# Fitting an antibody to a tail assembly chaperone

The surface this antibody covers, on a Caudoviricetes tail assembly chaperone, is built from helices and their neighbouring loops. It mixes hydrophobic side chains with acidic and basic ones.

Target sequence: MGNVFTLDSVREEVEREFAPVTVDMAEGSVVLRNVLRVPKLRRDKVFKLIDELDAATKDADGKPIPEEDLGFEHMERTAGSAIELIRLVADSDKLAEILCAALEDDVALTLAVFGKWMEVTQPGEAERSQS

Starting antibody Fv: VH: QITLKESGPTLVKPTQTLTLTCTFSGFLFSTGVMEISWIRQPPGKALEWLASISGNDRKRNNPSLKSRLTVTKDTSKNQVVLTMTNMDPVDTATYYCARILRAPGEGILRAIWGQGTLVTVSS VL: DIQMTQSPSSLSTSVGDRVTITCRASQDIYKYLAWYQQKPGKAPKLLIYAASKLQSGVASRFSGSGSGTDFTFTISSLQPEDVATYFCQQGYEYPWTFGQGTKLEIK

The two are predicted to dock like this:
Amino acid sequence: MGNVFTLDSVREEVEREFAPVTVDMAEGSVVLRNVLRVPKLRRDKVFKLIDELDAATKDADGKPIPEEDLGFEHMERTAGSAIELIRLVADSDKLAEILCAALEDDVALTLAVFGKWMEVTQPGEAERSQS
Amino acid sequence: QITLKESGPTLVKPTQTLTLTCTFSGFLFSTGVMEISWIRQPPGKALEWLASISGNDRKRNNPSLKSRLTVTKDTSKNQVVLTMTNMDPVDTATYYCARILRAPGEGILRAIWGQGTLVTVSS
Amino acid sequence: DIQMTQSPSSLSTSVGDRVTITCRASQDIYKYLAWYQQKPGKAPKLLIYAASKLQSGVASRFSGSGSGTDFTFTISSLQPEDVATYFCQQGYEYPWTFGQGTKLEIK
């Protein structure tokens, strides 16, 4: 009798636990996958990019740099790292390029998309503590 | 499911060294934006941050406790260890470990705390 | 170190009432403030980050506002399950520091 599941039911459980972010655009919807649904080699690159993004937005003492105080150099590093990350987690190279072109000159929008991806894909107690 | 559980002695004598272990699961402890922090709460008093270690092994200690604190990690065991030397009755508190996620540019984004363990320092 | 002064230290009010708790930082911490709820015998639970942003899954009656040095936490209509101690925390610089807490009770 054992504990037997169908593959589809297990897939549904995994998709709920490791939910992606979907970005709707006029050209179509691109899915930004949870880092745990990305192959290990790509995951390692994603983790490195997250650390680069963190370094670009805080000073040497680890204090965050408010958005209004970020300089152009920090903005360029942030945009580059975030765009590379988006390509690594996206489910469609074509739609990812369209999204990234829209983000290329807009550090605030780039950080917002990355922030949303972090918020949705990184579990917190508030999202899961209702039990 | 993210979990954190503190373990170690509940009673220590003055001058002894306290060693607490935080065993965690449900996340990959791999980046600098993800930290395990040790925070204590003396009975009836405010929370006090003690130390943190990040997924990329950056460590920070509360300078008010100077060299009394050592924090280390063993990712193969999913554990973070706090060592606090020269315990005194004023160190009696509930000790928590917490997983803190920072968003680049946003500061603290998420926090999940263990249930805590009461450590009493008494002769 | 950045000192966090929270007021009031305790508050007793009725179900349905508006609750306001304040927190003052000894220096500019911009928006890097969090609010926690702690029920007796339980670990703290993060409700609000970045001064005003609500954690996913947290009831909309909770809110936060402020920046710089003066911050406010509000419960728009108190519910019985909101009986707890509430803390602010600055997340701007190490060592991270906390307010002393506000114990909230129902009359």

Every structure and binding outcome here is computed, not measured. Numbering is sequential along each chain, and each mutant is compared with the parent sequence, the best design so far.

## Mutant 1

Problem: Do heavy-chain G32H, M34L and R110E improve, impair or maintain binding?

Solution: They likely impair it severely. No reliable complex emerges. In the parent sequence, Gly32's backbone hydrogen-bonds to target Asp51, Met34 grazes target Gln122, and Arg110 pairs with target Glu127. Crowding at 32 or charge repulsion at 110 could contribute.

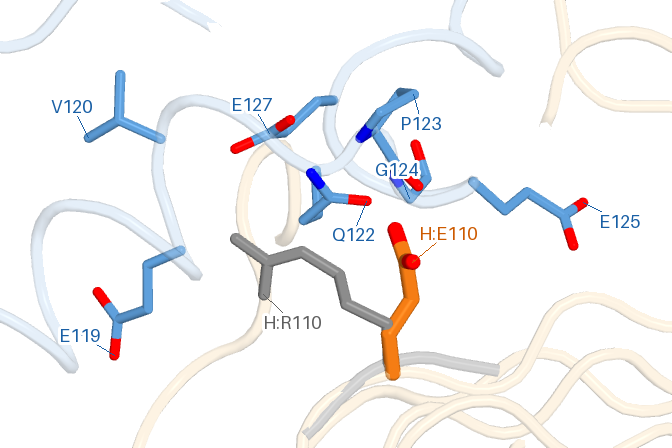
Heavy-chain R110E overlaid on the parent pose, with the old side chain gray, the new orange, and target residues including Glu119 and Glu127 blue. In every panel, a dashed line is a polar contact in that particular model; a bond that most other predictions lack is treated as absent in the text.

## Mutant 2

Problem: With heavy-chain L101F, G105L and I108L, is binding tighter or looser?

Solution: Tighter, the prediction says, so this becomes the parent sequence. Leu105 trades glycine's backbone hydrogen bond for contact with target Thr57, Leu111 and Phe114, plausibly burying hydrophobic surface. Phe101 stays against target Met118 and Gln122, while Leu108 has no stable partner. The pose shifts, and heavy-chain Arg102 loses its salt bridge to target Asp54.

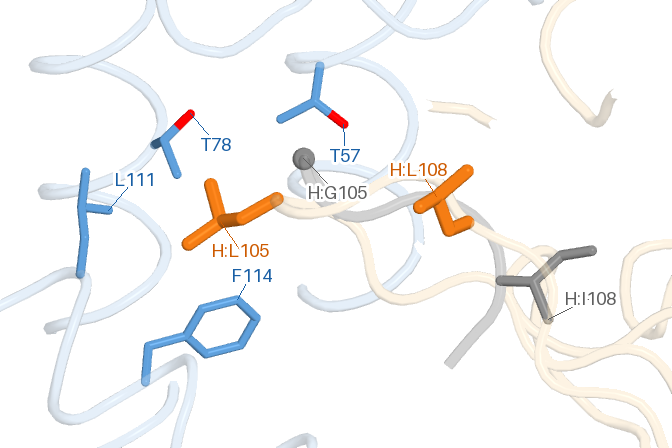
Heavy-chain G105L and I108L with target Thr57, Leu111 and Phe114.

## Mutant 3

Problem: If the parent sequence acquires heavy-chain S30M, V33M and M34Q, where does binding move?

Solution: Downward, most likely. Positions 30 and 34 keep their contacts, but Met33 leaves target Ile50 for Leu53 and Phe114. Heavy-chain Pro104 loses target Leu53 and Asp54, suggesting that the longer methionine competes for its space.

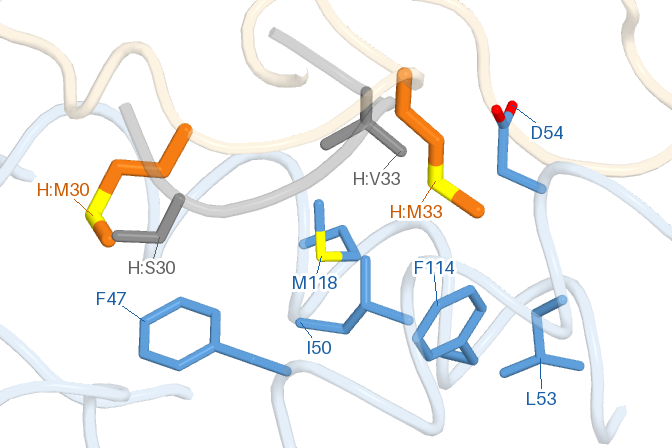
Heavy-chain V33M and S30M with target Phe47, Leu53 and Phe114.

## Mutant 4

Problem: Is a mutant with heavy-chain L28I, N56Y and G107V expected to keep, gain or lose binding?

Solution: It is expected to lose a great deal, and its placement is uncertain. Leu28 had rested against target Leu36 and Phe47, Asn56 had hydrogen-bonded to target Asp51, and Gly107 had no lasting contact. Tyrosine may be too bulky to replace asparagine here.

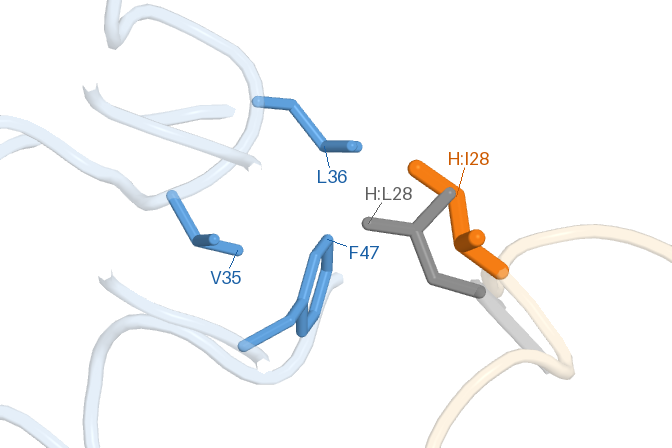
Heavy-chain L28I with target Val35, Leu36 and Phe47.

## Mutant 5

Problem: How is binding affected by heavy-chain M34I and R110D?

Solution: Positively, in the model, and both mutations carry forward. Arg110's salt bridge to target Glu119 gives way to Asp110 bonding with target Gln122 and Arg128, though the target's negative Glu125 is close. Heavy-chain Arg99 also gains a hydrogen bond to Gln122, which Ile34 no longer brushes. This polar network may explain the gain.

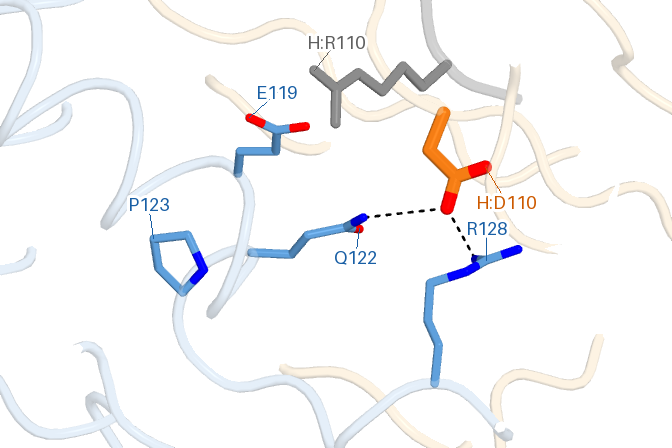
Heavy-chain R110D with target Glu119, Gln122 and Arg128.

## Mutant 6

Problem: In which direction do heavy-chain S30T, R99N and L105K push binding?

Solution: Sharply downward, by prediction, with no dependable structure to inspect. Ser30 had touched target Phe47. Asn99 cannot reproduce arginine's salt bridge to target Glu125, and Lys105 puts a charge where leucine met target Leu111. Either could be costly.

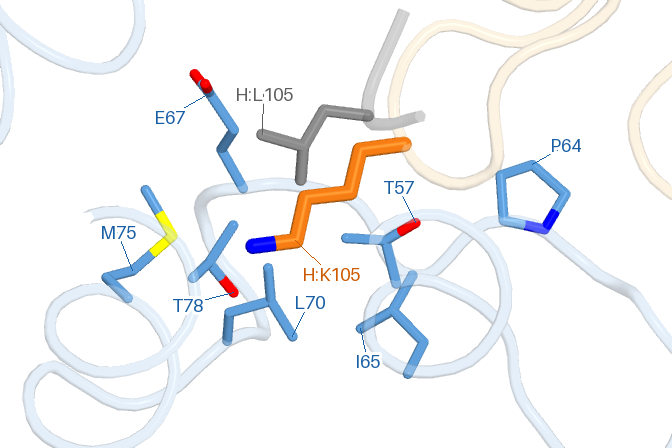
Heavy-chain L105K overlaid on the parent pose, with target Thr57, Glu67 and Thr78.

## Mutant 7

Problem: Do heavy-chain F101W and P104E, plus light-chain Y92R, improve, impair or maintain binding?

Solution: They likely impair it greatly, leaving the docking unresolved. Pro104 had nestled among target Leu53, Asp54, Phe114 and Met118, a greasy, partly acidic setting that probably disfavors glutamate. The other mutations enlarge the ring beside target Met118 and place a positive charge near target Lys63.

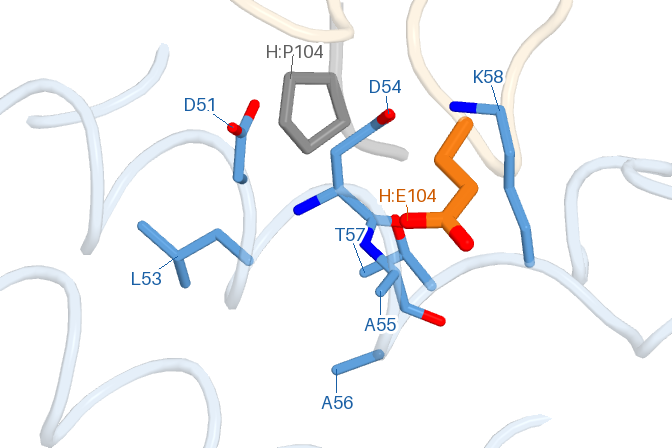
Heavy-chain P104E overlaid on the parent pose, with target Leu53, Asp54 and Thr57.

## Mutant 8

Problem: Do heavy-chain S30A, P104V and E106F make binding tighter or looser?

Solution: Tighter, as modelled, giving a new parent sequence. Glu106 had no stable partner, whereas Phe106 lies against target Leu111, Phe114, Gly115 and Met118. Covering this hydrophobic patch plausibly helps, although no mutation is isolated. Val104 leaves proline's site for target Thr57, Lys58 and Pro64, and Ala30 retains target Phe47.

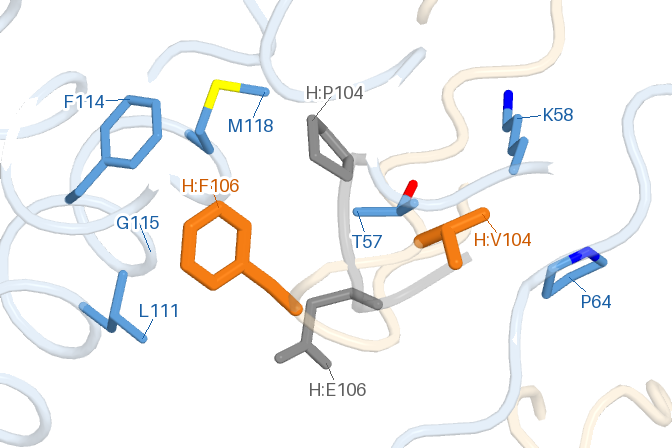
Heavy-chain P104V and E106F with target Lys58, Pro64, Phe114 and Met118.

## Mutant 9

Problem: Suppose the parent sequence acquires heavy-chain L105G and F106E: where does binding go?

Solution: Down, most likely. Gly105 regains its backbone hydrogen bond to target Thr57 but gives up Thr78, while Glu106 leaves the hydrophobic patch. Heavy-chain Leu108 also loses target Met118. The hydrogen bond apparently cannot repay the lost packing.

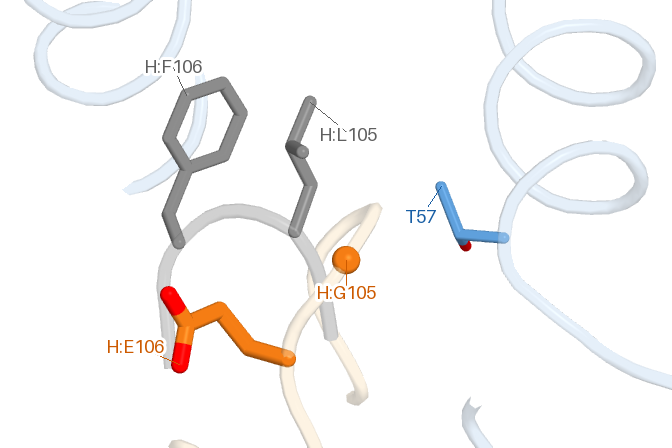
Heavy-chain F106E and L105G with target Thr57, the parent overlaid on the mutant's pose.

## Mutant 10

Problem: Should we expect a mutant with heavy-chain G26Y and R102W to keep, gain or lose binding?

Solution: It is likely to lose binding. Tyr26 preserves the backbone hydrogen bond to target Ala126, and Trp102 removes a positive charge near target Lys58, which it only skims. The cost may lie elsewhere: heavy-chain Val104 slips from target Lys58 and Pro64, and heavy-chain Phe106 loses target Leu111.

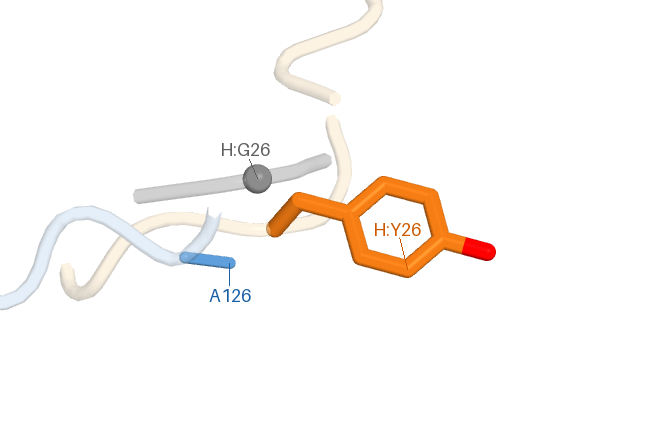
Heavy-chain G26Y with target Ala126.

## Mutant 11

Problem: How do heavy-chain F106L and L108I affect binding?

Solution: Very negatively, the model suggests. Leu106 fails to hold the patch that phenylalanine covered, and Ile108 loses target Met118 and Glu119. Both replacements are hydrophobic, so size and shape seem to matter too.

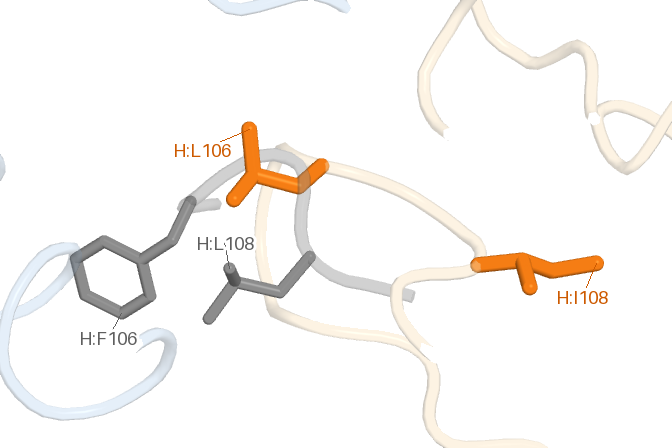
Heavy-chain F106L and L108I, the parent overlaid on the mutant's pose.

## Mutant 12

Problem: Which way do heavy-chain V33Y and light-chain Y30D push binding?

Solution: Steeply downward in the prediction. Tyr33 keeps valine's contacts and adds hydrogen bonds to the backbone of target Ile50 and Asp54. However, light-chain Asp30 loses the ring's contact with target Pro66, and heavy-chain Asn56 sits less snugly against target Asp51. These changes do not fully explain so large a drop.

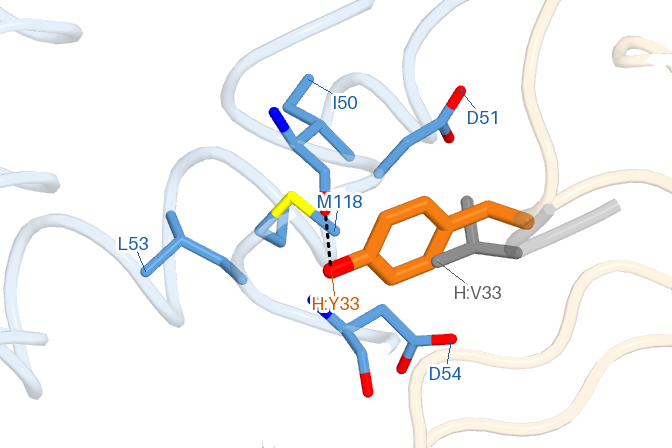
Heavy-chain V33Y with target Ile50, Asp54 and Met118.

## Mutant 13

Problem: Will heavy-chain T31M and G32K improve, impair or maintain binding?

Solution: They likely impair it badly, and no trustworthy arrangement appears. Thr31 had touched target Phe47 and Ile50, with Gly32's backbone bonded to target Asp51. Such a close approach may leave no room for long side chains.

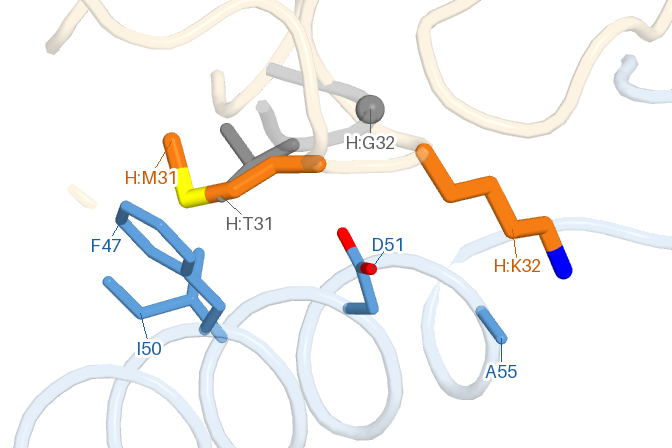
Heavy-chain T31M and G32K with target Phe47, Ile50 and Asp51.

## Mutant 14

Problem: Is binding tighter or looser with heavy-chain G26F and F101Y, plus light-chain E93D?

Solution: Far looser, as computed. Tyr101 adds a hydrogen bond to target Met118's backbone, but Phe26 loses the one to target Ala126. The pose shifts, and heavy-chain Phe29 replaces Leu28 against target Leu36 and Phe47. Light-chain Asp93, perhaps too short, loses the salt bridge to target Lys63.

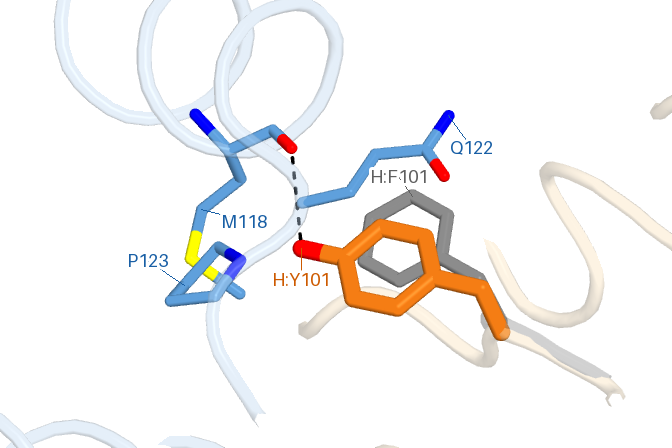
Heavy-chain F101Y with target Met118, Gln122 and Pro123.

## Mutant 15

Problem: Where would binding move with heavy-chain R60Y, R102F and L108R?

Solution: Probably downward. Tyr60 loses arginine's hydrogen bond to target Asp61's backbone, Phe102 only grazes target Lys58, and Arg108 leaves target Met118 and Glu119. These losses may outweigh any relief from charge repulsion at 102.

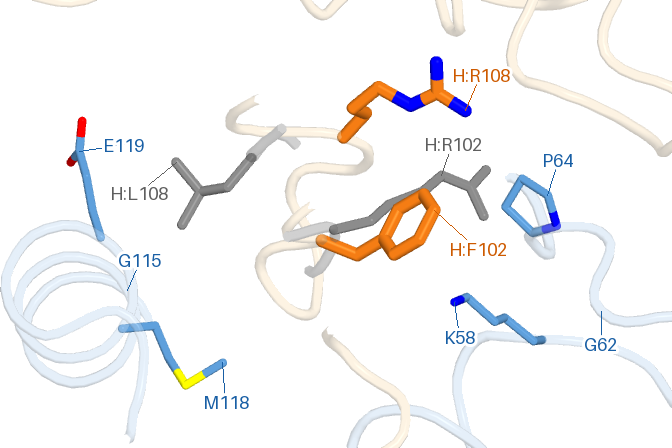
Heavy-chain R102F and L108R with target Lys58, Met118 and Glu119.

## What this target wants

The best design is mutant 8, predicted to bind far better than the start. It carries heavy-chain S30A, M34I, L101F, P104V, G105L, E106F, I108L and R110D.

Final sequence: VH: QITLKESGPTLVKPTQTLTLTCTFSGFLFATGVIEISWIRQPPGKALEWLASISGNDRKRNNPSLKSRLTVTKDTSKNQVVLTMTNMDPVDTATYYCARIFRAVLFGLLDAIWGQGTLVTVSS VL: DIQMTQSPSSLSTSVGDRVTITCRASQDIYKYLAWYQQKPGKAPKLLIYAASKLQSGVASRFSGSGSGTDFTFTISSLQPEDVATYFCQQGYEYPWTFGQGTKLEIK

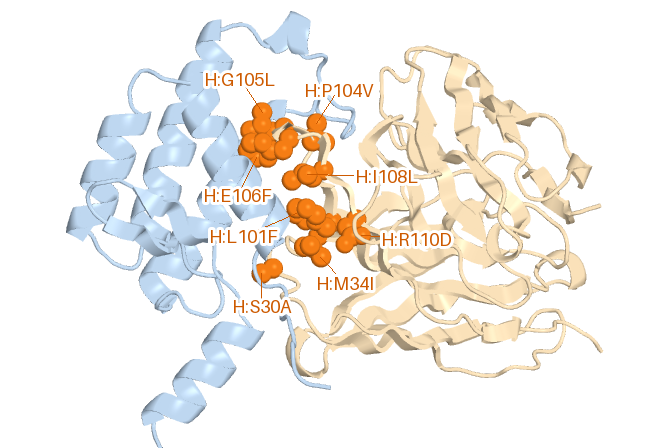
The final complex, with the target pale blue, the binder pale orange and the changed side chains as orange spheres.

The predictions favor a hydrophobic CDR-H3 loop: heavy-chain Phe106 over target Leu111, Phe114, Gly115 and Met118, flanked by Phe101 and Leu108, with Val104 and Leu105 against target Thr57. In CDR-H1, they favor Leu28 and compact residues at 30 to 33, near target Phe47 and Ile50.

The favored polar contacts join heavy-chain Gly32 and Asn56 to target Asp51, heavy-chain Arg60 to target Asp61, and heavy-chain Arg99 and Asp110 to target Gln122. Light-chain Glu93 pairs with target Lys63, while light-chain Tyr30, Tyr32 and Tyr92 cover the target's Pro64 and Pro66.

The predictions disfavor bulk at heavy-chain 31 to 33, charge at 104 to 106 or 108, and aromatic rings at 26 or 102. Because the mutations come in groups, each of these preferences remains an inference.